Designing a nanobody against a DUF1877 family protein

The target is a DUF1877 family protein from a Planctomycetales bacterium: MSVESGLGRGAYIVLTREDAKELFSQEGDAAVRTVAERLRNSKKHIELDLVLECGTSWDPIHRALTDGTLNQDVEDFPLDHCVLGGKRLHEGKDFEAILIRPDIVPHVAAGMHDLKRAEFTERYMALDPAAYGKQPTEAEGDETWAMLKLIRQLFEDAGNEHAAVLFTVAR

The starting nanobody, numbered sequentially along its chain, is: EVKLVESGGGLVQPGGSLRLSCAASGSLLRFPVNGWYRQTPGKQRDLVADITTSGETIYGDSVKGRFTISRDNTKNTVYLQMNSLKPEDTAVYYCYGYSPSNDRYWGQGTQVTVSS

Here is the predicted structure of the unmutated complex.
């Protein structure tokens, strides 16, 4: 049963130098969103493994790695930068576009690398059902951990290329 | 308002050593990442090294094994020990801090010149 039918599906995009330059030149939420969505759906980027669709897993990931909420202002570097903690490129709440600069990407990757499955599972299972909006389950925890490993690999690869990473989700 | 001030640059012969310092006007703990970039005329700033509050370090490929970054939170100072200097290390070296607001703060820069 899906009680979260309106929850946004997120994606991570490794930004080429040209992508980052284009994205930084945009003014206003509509322009930023247009570029982010184009990059997310770009056949070229998808074929180069520069796009990772993470579904709704970004939500429990951010909560488990920070304070149990979707607070963007938690200061718990580097893990607070895995989803919502980077540079916001948007002002409204219609979508998220969160940038991790190339010099920061390797530190976030290292933080995820050092995180053990058992520690993540403990944090995820401790999520407050009232705040999270549902009961944490072992099956969802396993799926969420599997996605976190893919996100870690994306950050490691981006770090090796000295690239920025964009997280985006439409609400 | 936190300010970063570099010192320790100068002229040195190839193979020599220098130690750069970056003094913060407030607590370094306000910066989850501190580091050093360098810039030659007409080029973008390149990462030299950075260090997190937990002590994790990253070095640029051209300086790995020769340079060492460290931080002293009691003195609010970041250090860059530069050994086995080469002419290609000649640049203006900038200290930086990455803040919780996701901005980077830069010092004024200090010139390092490696020449015989």
């Amino acid at each position: 049963m899906s009680v979260e039918s309106g929850l946004g599906r997120g994606a991570y995009i490794v930004l080429t130098r040209e992508d980052a330059k284009e994205l930084f030149s945009q003014e206003g939420d509509a322009a930023v969103r247009t570029v982010a969505e184009r990059l997310r759906n770009s056949k070229k980027h998808i074929e180069l493994d520069l796009v990772l669709e993470c579904g709704t897993s970004w939500d429990p990931i951010h909560r488990a790695l920070t304070d149990g909420t979707l607070n963007q202002d938690v200061e718990d570097f580097p893990l607070d930068h895995c989803v919502l903690g980077g540079k916001r490129l948007h002002e409204g709440k219609d979508f998220e576009a969160i940038l991790i600069r190339p010099d920061i990407v390797p530190h976030v990757a290292a933080g995820m690398h050092d995180l053990k499955r058992a520690e993540f599972t403990e944090r995820y299972m401790a999520l407050d059902p009232a705040a999270y909006g549902k009961q944490p389950t072992e099956a969802e925890g396993d799926e969420t951990w599997a996605m976190l490993k893919l996100i870690r690999q994306l950050f490691e690869d981006a770090g090796n290329e000295h690239a920025a990473v964009l997280f985006t989700v439409a609400r | 308002e936190v300010k970063l001030v570099e010192s320790g640059g100068g002229l040195v012969q190839p193979g020599g050593s220098l130690r750069l310092s970056c003094a913060a006007s407030g607590s370094l703990l306000r910066f989850p990442v501190n580091g050093w970039y360098r810039q030659t005329p007409g080029k973008q700033r390149d990462l030299v090294a950075d260090i997190t509050t937990s002590g994790e370090t990253i070095y640029g490929d051209s300086v790995k094994g020769r340079f060492t970054i460290s931080r002293d939170n009691t003195k609010n100072t970041v250090y860059l020990q530069m050994n086995s200097l080469k002419p290609e290390d000649t640049a203006v070296y900038y200290c930086y801090g990455y803040s919780p607001s996701n901005d980077r703060y830069w010092g004024q820069g200090t010139q390092v010149t490696v020449s015989s």

Every structure and outcome here comes from a computational prediction and has no experimental confirmation.

Round 1 tries Asn102Lys in the nanobody's CDR3. The asparagine hydrogen-bonds to the target's His81 and to the backbone of its Gly85 and Gly86, and lies against its Lys87. What does a longer, positively charged side chain do here?

Result: The variant is predicted to bind much more tightly and becomes the incumbent, the design to beat. Lys102 keeps the bond to Gly85 and lies along all four of those target residues, while the nanobody's Arg30 gains a salt bridge to the target's Glu75. The lysine's reach may outweigh the hydrogen bonds it gives up.

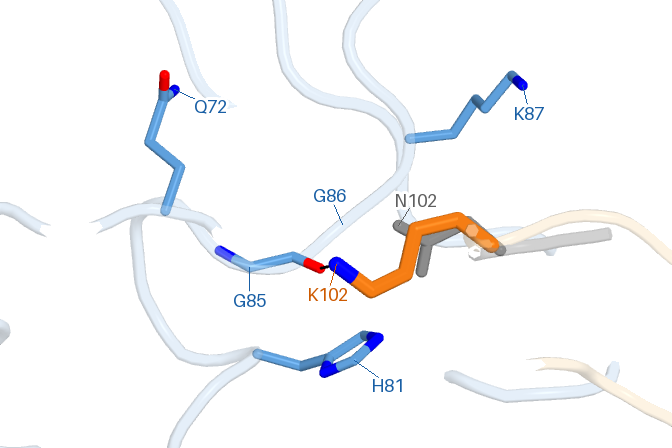
Asn102Lys near the target's His81, Gly85, Gly86 and Lys87, with the old side chain gray, the new one orange and target residues blue. Throughout, dashed lines are the polar contacts of just the one model drawn; a bond that most other predictions lack is treated as absent in the text.

Round 2 combines Pro32Tyr, Thr52Ser and Arg104Ile. Pro32 in CDR1 touches the target's Phe77, and Thr52 in CDR2 its His107. Arg104 in CDR3 pairs with the target's Asp103 but sits near its like-charged Arg101. How does the trio fare?

Result: The calculation strongly disfavors it, and the incumbent stays. No reliable binding arrangement emerges, so contacts cannot show which substitution is responsible.

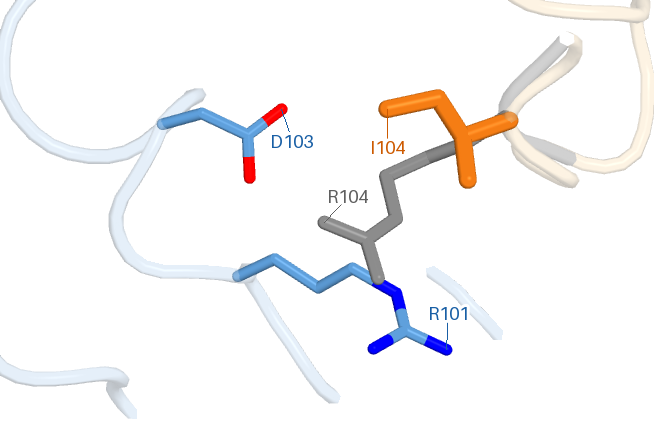
Arg104Ile overlaid on the earlier design's pose, with the target's Arg101 and Asp103.

Round 3 makes Tyr96Ile, Tyr98Phe, Lys102Phe and Asp103Gln in CDR3. Tyr96 hydrogen-bonds to the target's Asp103, Tyr98 to its His81 and Lys102 to its Gly85, while the nanobody's Asp103 pairs with the target's Lys87. What happens with a less polar loop?

Result: Predicted binding is far weaker, with no dependable placement, and the set is dropped. Removing so many polar links together is a plausible cause.

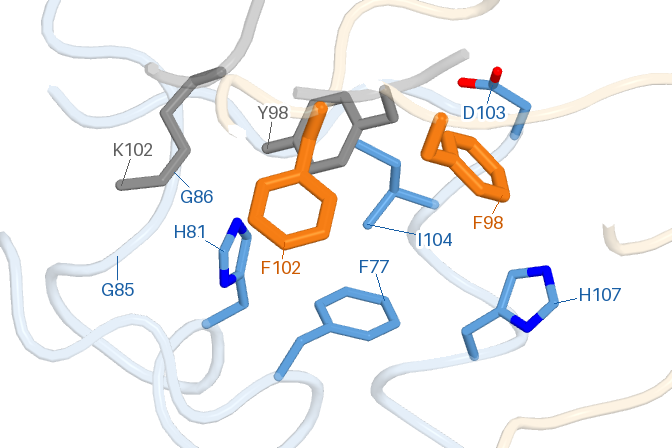
Lys102Phe and Tyr98Phe near the target's His81, Gly85, Gly86 and Ile104.

Round 4 brings back Pro32Tyr and Arg104Ile, at the positions facing the target's Phe77 and Arg101, now with Thr53Asn and Ser54Val. Neither of those CDR2 residues has a steady contact. Does the different company matter?

Result: This version is predicted to bind more tightly, and all four substitutions are kept. Tyr32 reaches the target's His81 as well as Phe77, and Ile104 rests against its Arg101. The nanobody's framework residues Tyr37 and Gln44 gain hydrogen bonds to the target's Asp103 and Arg17 respectively, though the Arg30 salt bridge goes. Broader aromatic contact and relief of charge repulsion may help, but neither is isolated, and the contrast with round 2 is unexplained.

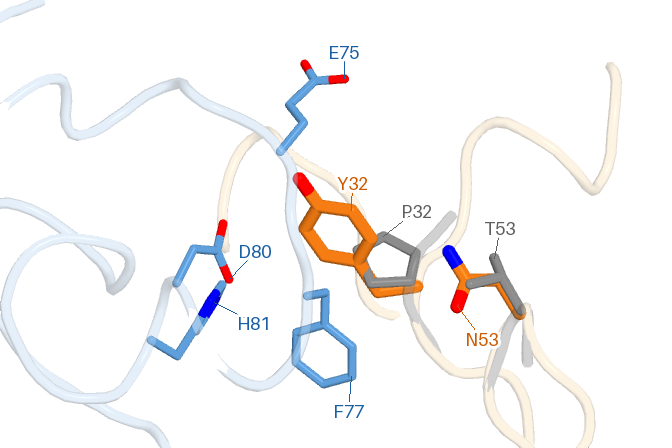
Pro32Tyr and Thr53Asn, with the target's Glu75, Phe77, Asp80 and His81.

Round 5 tests Pro100Lys in CDR3, where the proline touches the target's Glu75. Is a charge worth more than a rigid ring?

Result: The substitution is predicted to strengthen binding and joins the incumbent. Lys100 forms a salt bridge with Glu75, while the nanobody's Lys102 gains one with the target's Asp73 and its Thr52 now meets the target's Phe77. Complementing this acidic loop is the likely benefit.

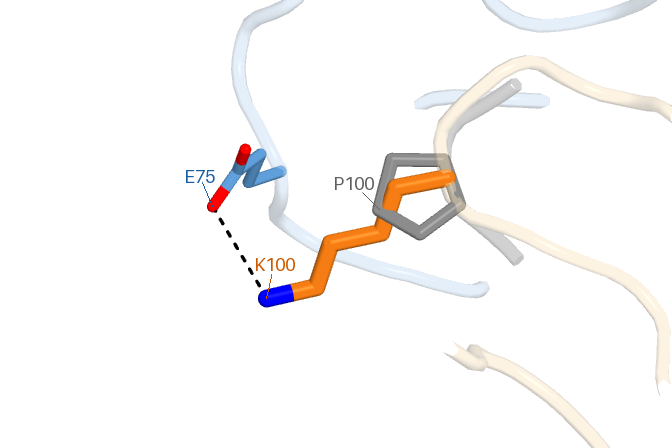
Pro100Lys beside the target's Glu75.

Round 6 tries Thr52Ser alone. The threonine touches the target's Phe77 and His107. Does its methyl group matter?

Result: Predicted binding is about the same, so threonine stays. Serine retains Phe77 and loses His107, suggesting that the latter contact contributes little from this position.

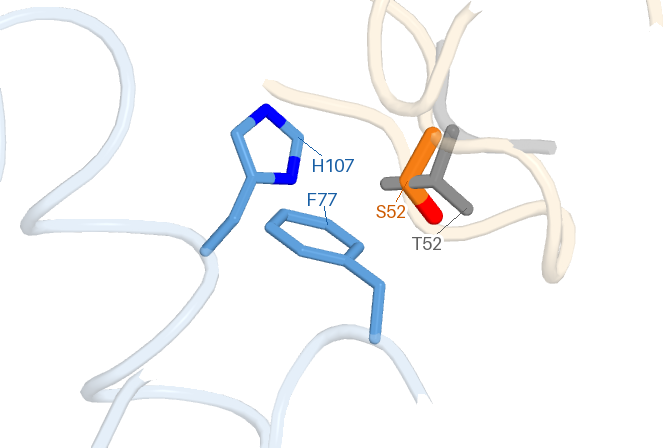
Thr52Ser with the target's Phe77 and His107.

Round 7 makes Asn34Val in CDR1, where the asparagine has no lasting contact with the target. What does a hydrophobic replacement do?

Result: The calculation is essentially indifferent, and Asn34 remains. Valine finds no partner either, and the salt bridge from Lys102 to the target's Asp73 disappears at no evident cost.

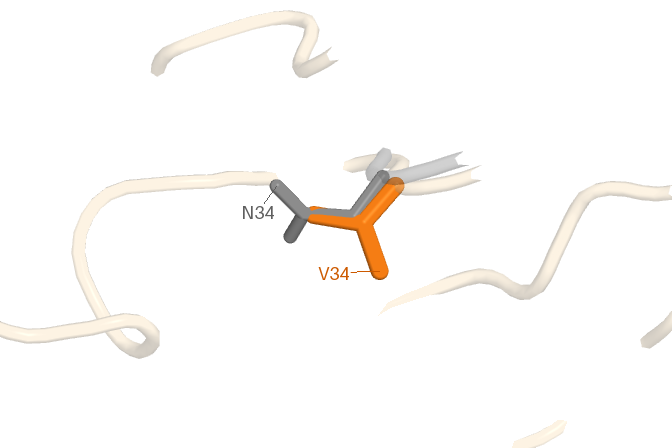
Asn34Val, with no target residue close enough to draw.

Round 8 tests Ser99Asp, at a CDR3 position without a steady target contact. How is an added negative charge received?

Result: Predicted binding hardly moves, and the incumbent stands. Asp99 engages nothing on the target. The link to the target's Asp73 again drops out, so it seems dispensable.

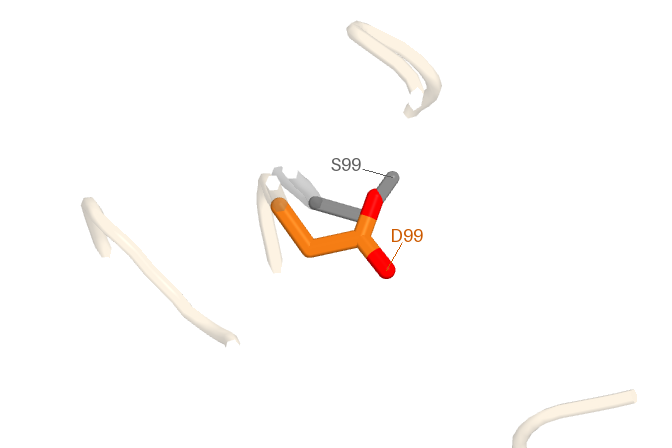
Ser99Asp, with no target residue within drawing range.

Round 9 combines Tyr32Trp, Val33Asn, Tyr98Phe and Ser101Asp. Tyr32 contacts the target's Phe77 and His81, and Val33 its Phe77, Ile104 and His107. Tyr98 bonds to the target's His81 and lies against its Arg101 and Ile104, while Ser101 grazes its Lys87. What follows from reworking this patch?

Result: The variant is predicted to bind far more weakly and is set aside, with its placement uncertain. Putting a polar residue in Val33's largely hydrophobic surroundings and removing Tyr98's hydroxyl are both suspects.

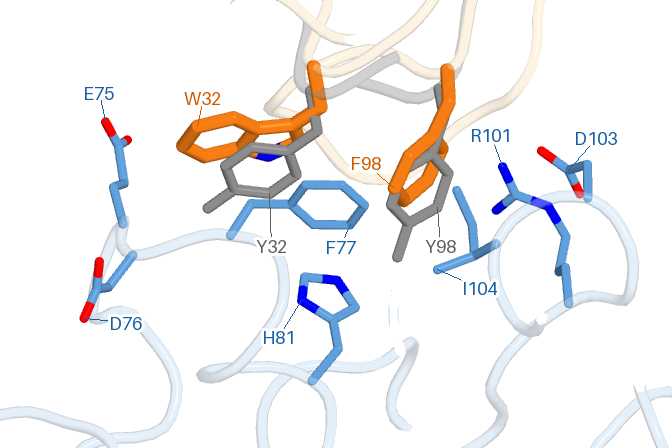
Tyr98Phe and Tyr32Trp near the target's Phe77, His81, Arg101 and Ile104.

Round 10 makes Tyr32Trp, Tyr98Pro, Ser101Thr and Lys102Gln. Both tyrosines and the lysine touch the target's His81, and the serine and lysine are near its Lys87. Can these replacements do the same jobs?

Result: The calculation strongly disfavors the set, offering no trustworthy complex, and the incumbent holds. Losing Tyr98's ring or Lys102's charge could be responsible, but the effects cannot be separated.

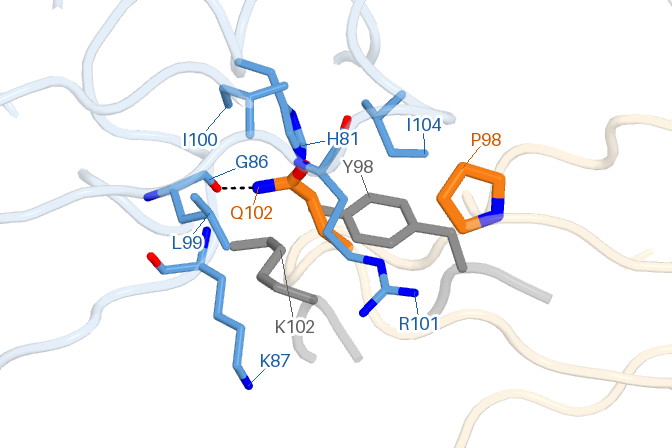
Lys102Gln and Tyr98Pro near the target's His81, Gly86, Lys87 and Arg101.

Round 11 joins Leu29Ser, Thr52Ser and Glu56Val. Leu29 in CDR1 has no steady contact, Thr52 meets the target's Phe77 and His107, and Glu56 in CDR2 only brushes that histidine. What do these peripheral changes add up to?

Result: Together they are predicted to strengthen binding, and all three carry forward. Ser29 has no steady partner, Ser52 touches only Phe77, and Val56 still just skims His107, so the contacts do not explain the gain. Since Thr52Ser was neutral alone, the other substitutions probably contribute.

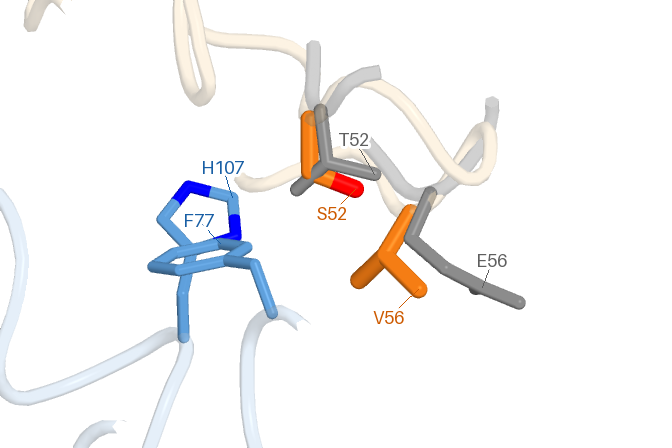
Thr52Ser and Glu56Val with the target's Phe77 and His107.

Round 12 tries Ile51Thr in CDR2, where the isoleucine has only marginal contact with the target's His107. Does a smaller, polar residue make a difference?

Result: Predicted binding is about level, and Ile51 stays. Threonine's contact is just as marginal, which probably explains the tolerance.

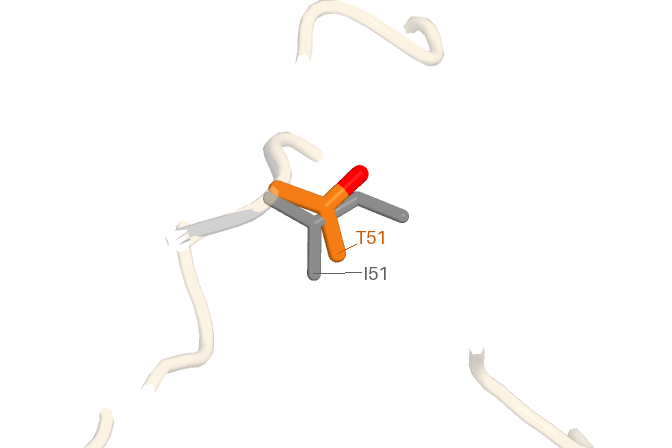
Ile51Thr, with no target residue near enough to show.

Round 13 tests Lys100Arg. The lysine forms a salt bridge with the target's Glu75. Does the kind of positive group matter?

Result: The calculation rates the two about equally, and lysine is retained. Arginine makes the same salt bridge, suggesting that charge and reach are what count.

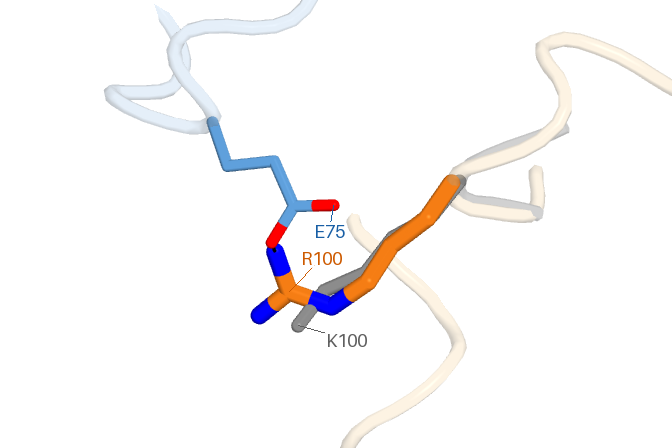
Lys100Arg beside the target's Glu75.

Round 14 makes Tyr98Leu alone. The tyrosine hydrogen-bonds to the target's His81 and rests against its Arg101 and Ile104. Can an aliphatic side chain stand in?

Result: The substitution is predicted to weaken binding greatly, leaving no reliable placement, and Tyr98 stays. Its ring and hydroxyl appear to form an anchor. Losing that anchor may also account for rounds 3, 9 and 10, although phenylalanine is never tested alone.

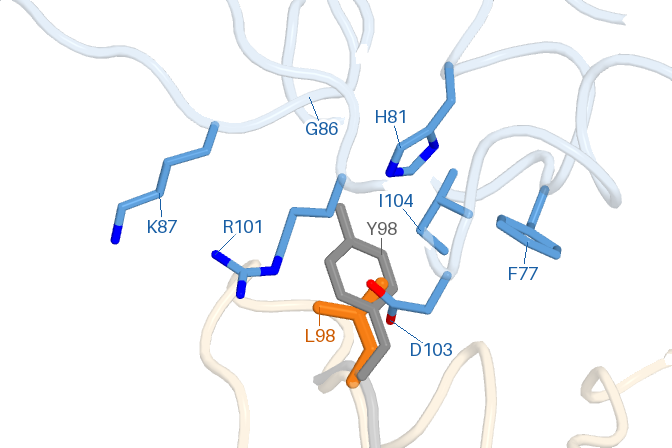
Tyr98Leu near the target's His81, Arg101 and Ile104.

Round 15 tries Val33Tyr. The valine sits among the target's Phe77, Ile104 and His107. What does an aromatic ring do there?

Result: Predicted binding is much weaker, and valine is kept. The complex is too uncertain to inspect, but the site probably suits a compact nonpolar residue and lacks room for tyrosine.

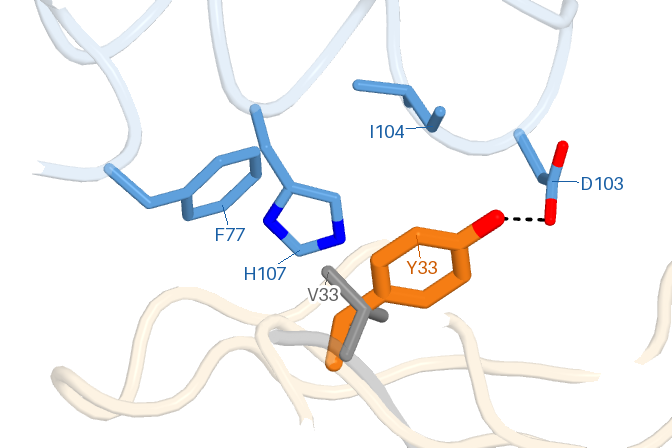
Val33Tyr among the target's Phe77, Asp103, Ile104 and His107.

Round 16 combines Val56Leu, Tyr98Leu, Ser101Gly and Asp103Asn. Val56 and Ser101 skim the target's His107 and Lys87 respectively, and Tyr98 bonds to its His81. The nanobody's Asp103 forms salt bridges with the target's Lys87 and Arg101. How does Leu98 fare in this setting?

Result: The set is strongly disfavored by the calculation and discarded, with no credible binding mode. Tyr98Leu alone could explain this, so little is learned about the others.

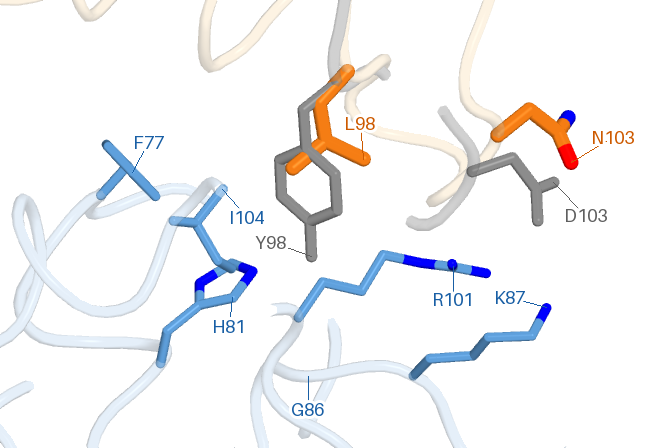
Tyr98Leu and Asp103Asn near the target's His81, Lys87, Arg101 and Ile104.

Round 17 makes Asn34Val, Ile58Arg, Lys102His and Ile104Tyr. Asn34 has no steady partner, and Ile58 in CDR2 touches the target's Pro106 and His107. Lys102 spans the target's Asp73, His81 and Gly85 to Lys87, while the nanobody's Ile104 meets the target's Arg101. What is the net effect?

Result: The variant is predicted to bind more weakly and is not adopted. Arg58 keeps the old contacts, and Tyr104 adds a hydrogen bond to the target's Asp103 as Tyr37 loses its own. His102 bonds to the target's glycines but misses Asp73 and His81. Its shorter reach may contribute, though no substitution is isolated.

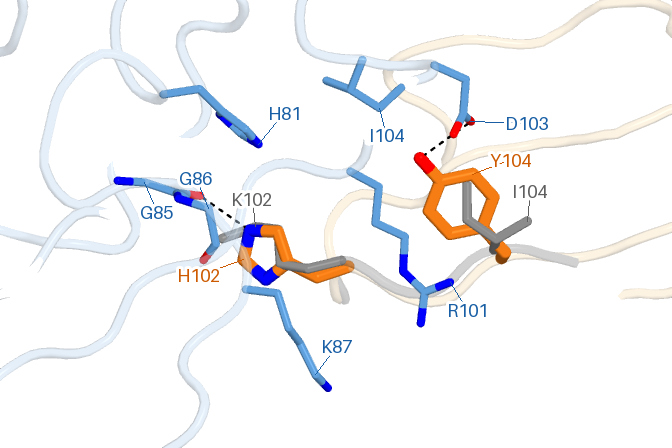
Lys102His and Ile104Tyr near the target's Gly85, Gly86, Arg101 and Asp103.

Round 18 tests Asp50Leu in CDR2, where the aspartate hydrogen-bonds to the target's His107. Can a nonpolar residue of similar size serve?

Result: The substitution is predicted to weaken binding, so Asp50 remains. Leucine leaves His107 and touches the target's Asp103, whose hydrogen bond passes from the nanobody's Tyr37 to its Tyr96. Trading a polar bond for a hydrophobic group beside a carboxylate is the likely cost.

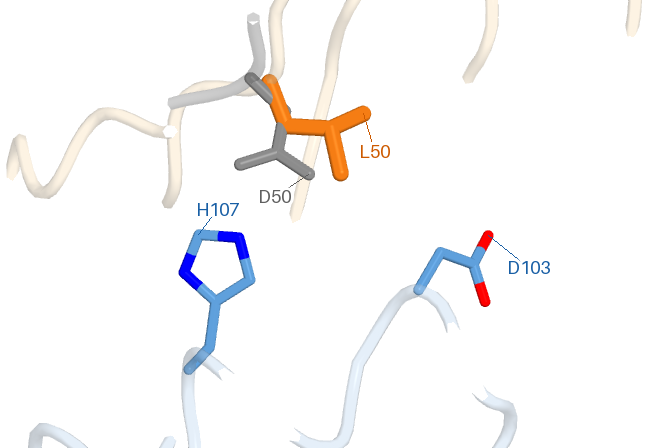
Asp50Leu with the target's Asp103 and His107.

The best design overall comes from round 11 and is predicted to bind much more tightly than the start, with a confidently modelled interface. It carries Leu29Ser, Pro32Tyr, Thr52Ser, Thr53Asn, Ser54Val, Glu56Val, Pro100Lys, Asn102Lys and Arg104Ile.

Its sequence is: EVKLVESGGGLVQPGGSLRLSCAASGSLSRFYVNGWYRQTPGKQRDLVADISNVGVTIYGDSVKGRFTISRDNTKNTVYLQMNSLKPEDTAVYYCYGYSKSKDIYWGQGTQVTVSS

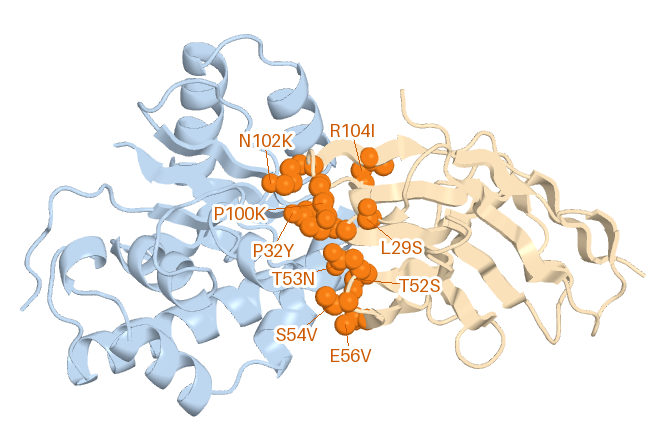
The final complex, with the target pale blue, the nanobody pale orange and side chains that differ from the start as orange spheres.

The predictions favor a binder that covers the target's Phe77 and its helical His81, Ile104 and His107. That calls for tyrosine at nanobody position 98, a compact nonpolar residue such as valine at 33, and a hydrogen-bonding partner such as aspartate at 50. Along the target's loops, they favor lysine at 102 beside Gly85 to Lys87, and lysine or arginine at 100 facing Glu75.

Tyrosine at 32 and isoleucine at 104 are supported only as part of a group. The nanobody's Asp103, paired with the target's Lys87 and Arg101, is worth keeping, though it is never changed alone. Positions 34, 51, 52 and 99 tolerate the substitutions tried. The changes to avoid, by these predictions, are replacing Tyr98, putting a bulky ring at 33 and making position 50 hydrophobic.